The target is a 14-3-3 domain-containing protein from Nematocera.

Target sequence: MSSVDKEELVQKAKLAEQSERYDDMAQAMKSVTETGVELSNEERNLLSVAYKNVVGARSFIEREAKKIFLAL

Starting minibinder sequence: SKKEAVKELLDERKEAIEEAKESKDPDLLIELLYEIVKEAPDDITENEFYDVVSPEFPGRLQLFFALILGEAMEEKERERQ

Structure prediction before any mutation:
Amino acid sequence: MSSVDKEELVQKAKLAEQSERYDDMAQAMKSVTETGVELSNEERNLLSVAYKNVVGARSFIEREAKKIFLAL
Amino acid sequence: SKKEAVKELLDERKEAIEEAKESKDPDLLIELLYEIVKEAPDDITENEFYDVVSPEFPGRLQLFFALILGEAMEEKERERQ
Repeated sequence: MSSVDKEELVQKAKLAEQSERYDDMAQAMKSVTETGVELSNEERNLLSVAYKNVVGARSFIEREAKKIFLAL
Repeated sequence: SKKEAVKELLDERKEAIEEAKESKDPDLLIELLYEIVKEAPDDITENEFYDVVSPEFPGRLQLFFALILGEAMEEKERERQ
């Protein structure tokens, strides 16, 4: 058994950014948020960059934020 | 200071924010956050904003706030152009 740790997910997000695969970047950073509730400044900035660059960004961001809010 | 201005904006809306949290209506809370960002000093950075506001959004609400703050500040910048 193993689970992907946060450092591997962050590296995956950075590689996706270099390739301009922002949907992949967003998915990697979403997975980072699922490992814990506190993000470092670097992780928060990566999350922001990823979500800003997704097609339909505002609606996507609001939808994801609503999911987080309702899962409380 | 910039941080104090944001704190006053939060205090002015404290009852509305708590009501939005209790009603479980994310759209209401999102609208309040957009309004606060619009009125905040234009030169505040996202990290400074986060530092002031994050105590009001504990736990997983911090993730909600981080996402909405980023979009709200981007929207404000687009409106300035």

All structures and binding outcomes here are computational predictions, and none has been measured.

## Step 1: L63V and F64I

Problem: Do the binder substitutions L63V and F64I, in helix 4, leave binding unchanged?

Solution: No, predicted binding goes up, and this design becomes the baseline. V63 keeps target T33 and I68 but releases L39, while I64 adds target I68 to A65 and F69. Compact, branched side chains may suit this nonpolar patch, though neither substitution is tested alone.

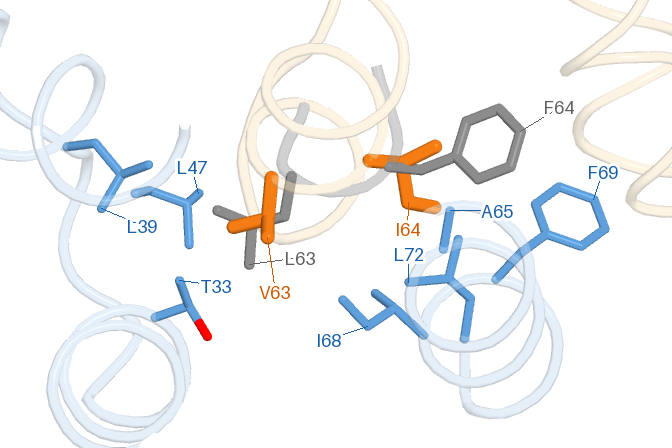
L63V and F64I near target T33, A65, I68 and F69, with old side chains gray, new ones orange and target residues blue. Dashes in these pictures mark polar contacts in a single prediction; the description keeps to bonds found in a majority of the models.

## Step 2: Y50F and L67M

Problem: Explain briefly how Y50F (helix 3) and L67M (helix 4) change binding.

Solution: They greatly boost predicted binding, and both join the baseline. F50 still rests against target R44 without the hydroxyl. M67 retains target L47, Y51 and E64 and trades A65 for I68. Flexible methionine may fit this pocket better, but the gain belongs to the pair.

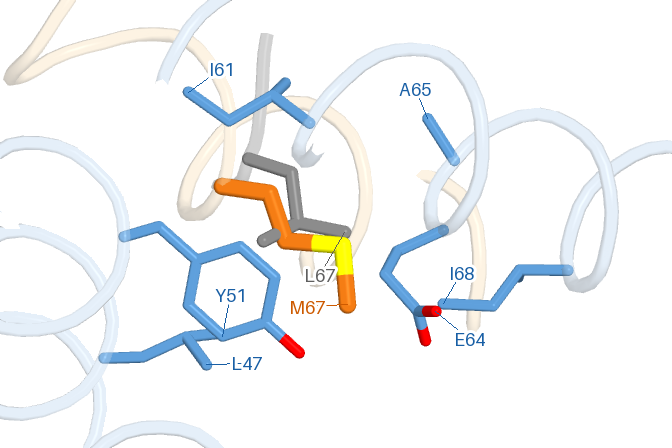
L67M among target L47, Y51, E64, A65 and I68.

## Step 3: L61I and M67D

Problem: Do L61I and M67D, both in helix 4, loosen the binder's hold?

Solution: Yes, the predicted hold is much reduced, so the baseline stays. Binder L61 touched target F69 and L72, and M67 occupied the pocket by target L47 and Y51. The variant cannot be placed reliably. Burying aspartate's charge in that largely nonpolar pocket is a plausible cause.

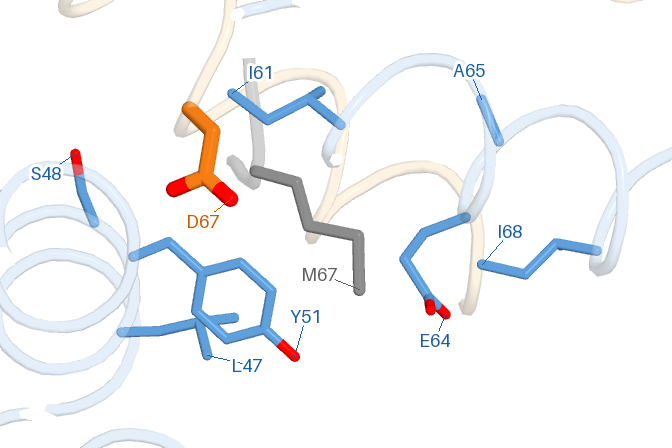
M67D with target L47, Y51, E64 and I68.

## Step 4: K24Y and G70D

Problem: Any binding penalty from K24Y (loop) and G70D (helix 4)?

Solution: Yes, a large predicted penalty, and neither is kept. Binder K24 only grazed the target's end, whereas G70's backbone hydrogen-bonded to target S48. No dependable arrangement emerges afterward. Glycine may allow a close approach that aspartate obstructs.

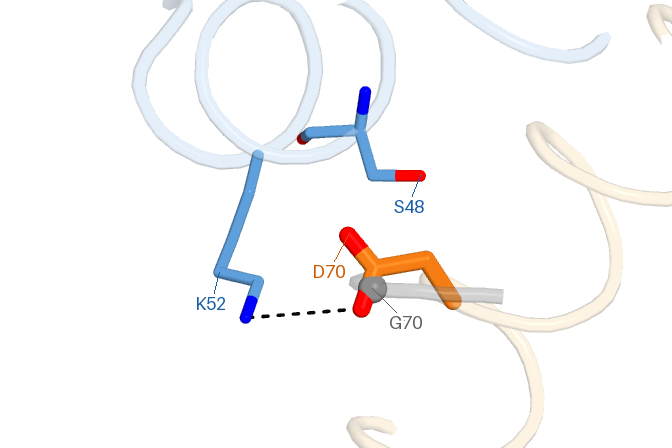
G70D beside target S48 and K52.

## Step 5: R60K and I64L

Problem: Do R60K and I64L, in helix 4, reduce affinity?

Solution: Yes, modelled affinity falls sharply, and the baseline stands. K60 keeps target I68 but loses L72 and arginine's hydrogen bond to the T33 backbone. L64 keeps target A65 but loses I68 and F69. Preserving charge and hydrophobicity seems insufficient when reach and branching change.

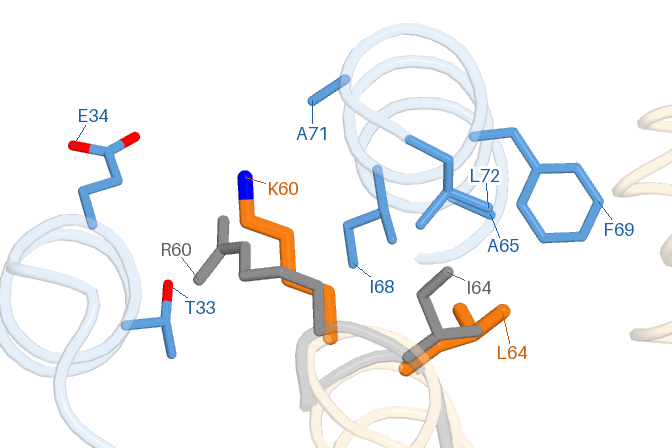
R60K and I64L near target T33, A65, I68, F69 and L72.

## Step 6: M67W and E71Q

Problem: Rate M67W and E71Q, in helix 4, as modifications to binding.

Solution: Very harmful, by prediction, so both are dropped. W67 adds target I61 to methionine's contacts, while Q71 keeps target I61 but loses K52 and A57. The bulky ring may crowd the pocket, and glutamine removes a negative charge near target K52.

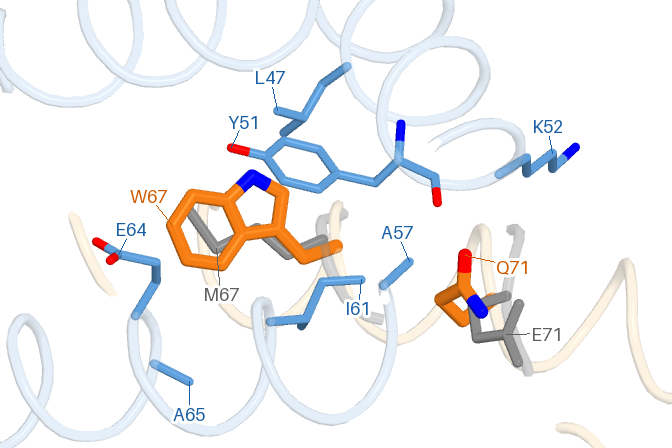
M67W and E71Q with target Y51, K52, A57 and I61.

## Step 7: L29F and M67I

Problem: Do L29F (helix 2) and M67I (helix 4) leave binding unchanged?

Solution: No, computed binding drops steeply, and the baseline remains. F29 meets target F69 as leucine did. I67 trades target I68 for A65, recreating the original leucine's contacts, which suggests that an unbranched chain fits better here.

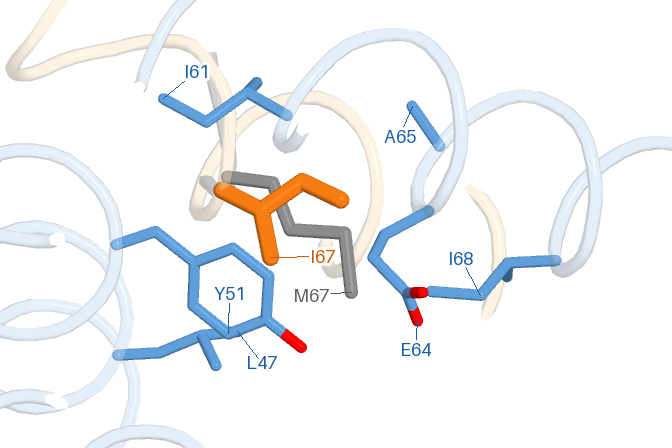
M67I among target L47, Y51, A65 and I68.

## Step 8: I30V and E46Q

Problem: How do I30V (helix 2) and E46Q (helix 3) change binding?

Solution: They severely erode predicted binding and are discarded. The shorter V30 scarcely reaches target E62 and A65, where isoleucine sat snugly. Q46 preserves the hydrogen bond to target S48 but lacks glutamate's charge. Either loss could matter.

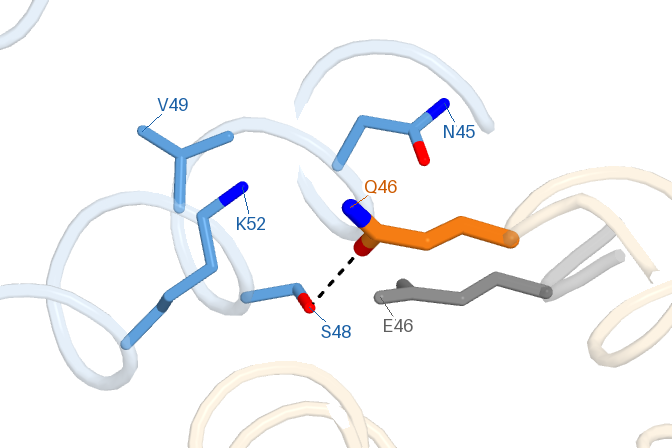
E46Q near target S48 and K52.

## Step 9: E46A and E71A

Problem: Might E46A (helix 3) and E71A (helix 4) reduce how well the binder holds on?

Solution: Yes, the modelled hold is reduced, and the baseline stays. A46 loses the hydrogen bond to target S48, and A71 only brushes target K52, A57 and I61. Alanine seems too short, though the contacts do not explain why the glutamine-containing pairs fare worse.

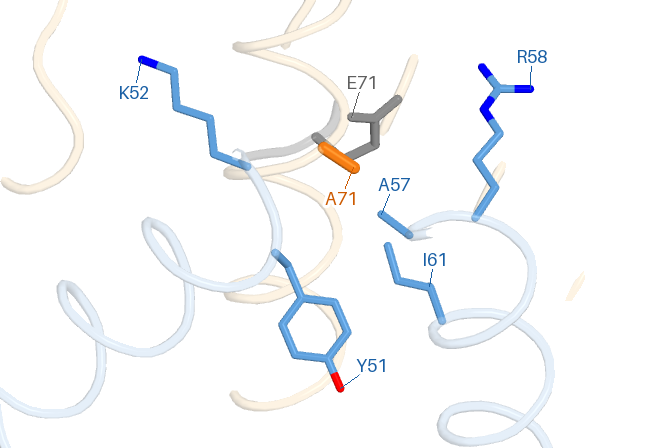
E71A with target K52, A57 and I61.

## Step 10: D25R and F50W

Problem: Any binding penalty from D25R (loop) and F50W (helix 3)?

Solution: Yes, a penalty is predicted, and neither carries forward. Binder position 25 still only skims target F69, and W50 lies against target R44 as phenylalanine did. Binder Q62 even gains a hydrogen bond to that arginine, so the contacts leave this result unexplained.

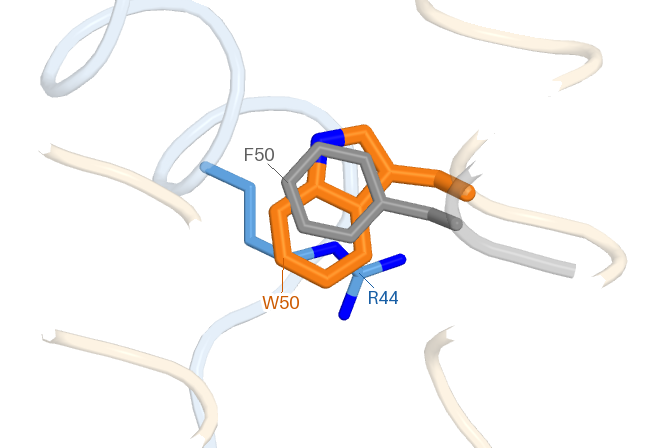
F50W beside target R44.

## Step 11: Y34W and A66V

Problem: Do Y34W (helix 2) and A66V (helix 4) reduce affinity?

Solution: No, predicted affinity increases, and both enter the baseline. W34 keeps target R58 and adds a hydrogen bond to target E62. V66 settles against target R44, L47 and S48, which alanine hardly reached. The indole's hydrogen bond and the better-filled space may both contribute.

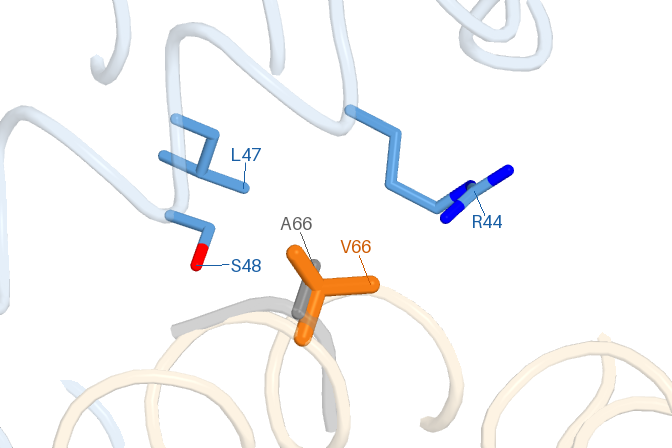
A66V with target R44, L47 and S48.

## Step 12: K24R and P26R

Problem: Rate the effect of K24R (loop) and P26R (helix 2) on binding.

Solution: Strongly harmful in the model, so neither is retained. Binder K24 was peripheral, but P26 nestled against target K66, F69 and L70. The variant has no trustworthy placement. Arginine at 26 may be repelled by target K66 or sacrifice proline's rigid fit.

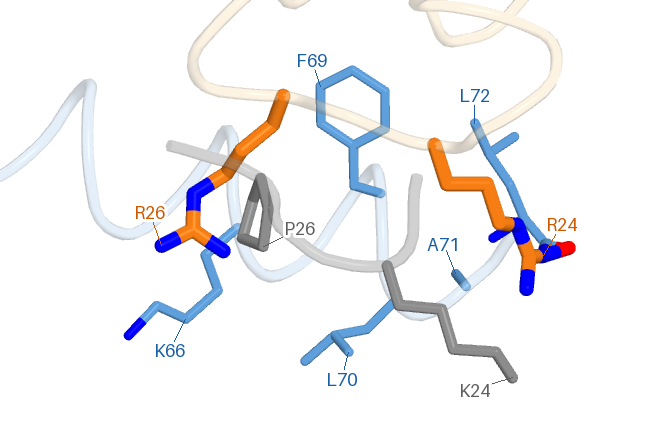
P26R and K24R near target K66, F69 and L70.

## Step 13: E46Q and L61H

Problem: Is binding unchanged after E46Q (helix 3) and L61H (helix 4)?

Solution: No, predicted binding plunges, and the baseline holds. Binder E46 hydrogen-bonded to target S48 and formed a salt bridge with K52, while binder L61 touched target L72. The new geometry is uncertain, but glutamine cannot form that bridge, and polar histidine may suit a leucine neighbor poorly.

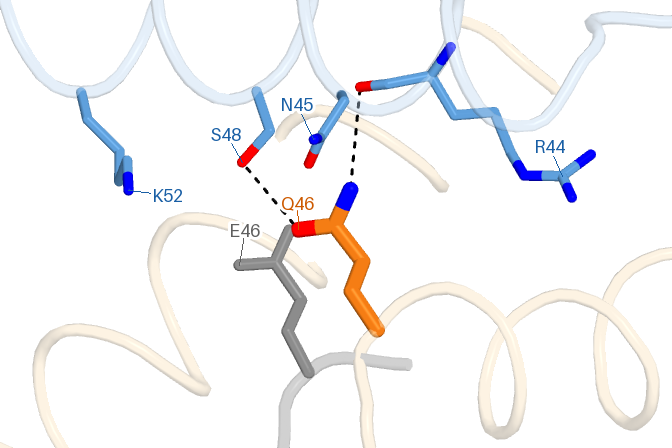
E46Q with target R44, N45, S48 and K52.

## Step 14: D25R and I30K

Problem: Explain briefly what D25R (loop) and I30K (helix 2) do to binding.

Solution: They erode computed binding heavily and are set aside. Binder position 25 stays at the fringe of target F69. K30 gives up isoleucine's contacts with target E62, A65 and K66 and lies near target R58, probably exchanging a close fit for charge repulsion.

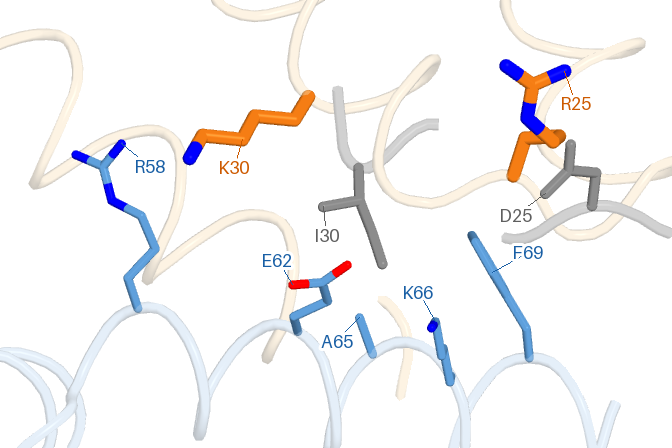
I30K and D25R near target R58, E62, A65, K66 and F69.

## Step 15: R60E and V66I

Problem: Do R60E and V66I, in helix 4, weaken the binder's grip?

Solution: Yes, the expected grip weakens, and the baseline remains. E60 keeps target I68 and L72 but loses the hydrogen bond to the T33 backbone. I66 has the same partners as valine. Losing arginine's hydrogen-bond donor may matter, as may the added bulk at 66.

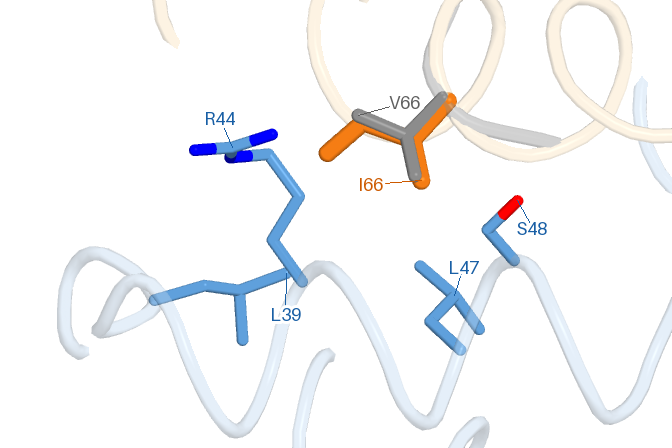
V66I beside target R44, L47 and S48.

## Step 16: I30V and R60Y

Problem: Any binding cost from I30V (helix 2) and R60Y (helix 4)?

Solution: Yes, a heavy predicted cost, so both are dropped. V30 loses close contact with target E62, A65 and K66. Y60 keeps target L72, swaps I68 for F69 and forfeits the T33 hydrogen bond. Both losses echo earlier steps, suggesting that reach and shape matter at these positions.

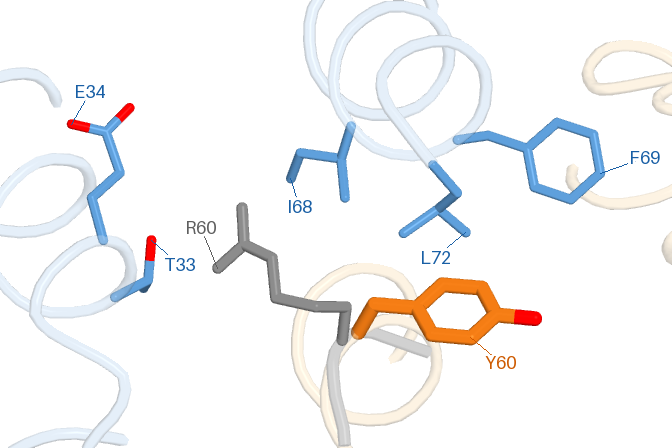
R60Y with target T33, I68, F69 and L72.

## Step 17: P26E and E71M

Problem: Do P26E (helix 2) and E71M (helix 4) reduce affinity?

Solution: Yes, predicted affinity decreases greatly, and the baseline stands. E26 trades target L70 for A65, and M71 trades target K52 for R58. Binder W34 also loses target R58 and E62. Removing proline may shift helix 2, while methionine offers target K52 no complementary charge.

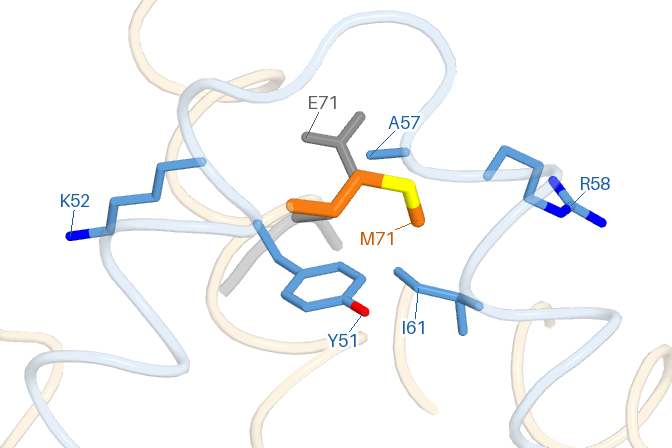
E71M among target K52, A57, R58 and I61.

## What the target wants

The best design comes from step 11 and is predicted to bind far better than the start. It carries Y34W, Y50F, L63V, F64I, A66V and L67M.

Final sequence: SKKEAVKELLDERKEAIEEAKESKDPDLLIELLWEIVKEAPDDITENEFFDVVSPEFPGRLQVIFVMILGEAMEEKERERQ

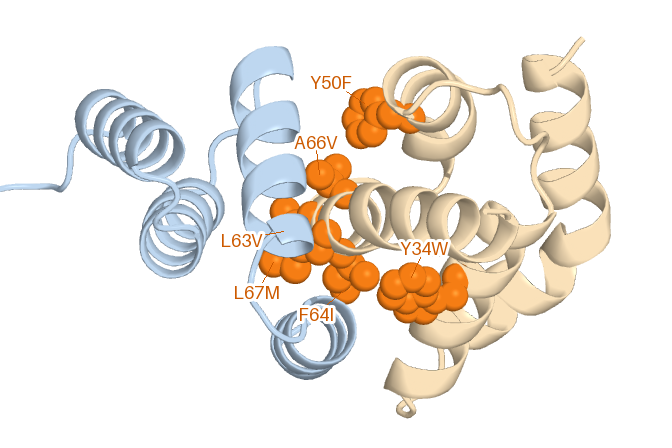
The final complex, with the target pale blue, the binder pale orange and side chains that differ from the start as orange spheres.

Because substitutions come in pairs, individual preferences are inferences. The predictions favor a closely fitted nonpolar face on binder helix 4: valines at 63 and 66, isoleucine at 64 against target A65, I68 and F69, and flexible methionine at 67 by target L47 and Y51. On helix 2 they favor rigid P26 and nonpolar I30. Aromatic binder residues W34 and F50 lie against target R58 and R44, respectively.

Around this core, the predictions favor binder R60, hydrogen-bonded to the target T33 backbone, and glutamates at 46 and 71 near target K52. They disfavor charge at binder positions 26, 30, 67 and 70, shortening I30, branched or bulky replacements for M67, and neutralizing either glutamate. Even conservative swaps, such as R60K with I64L, can carry a large predicted cost.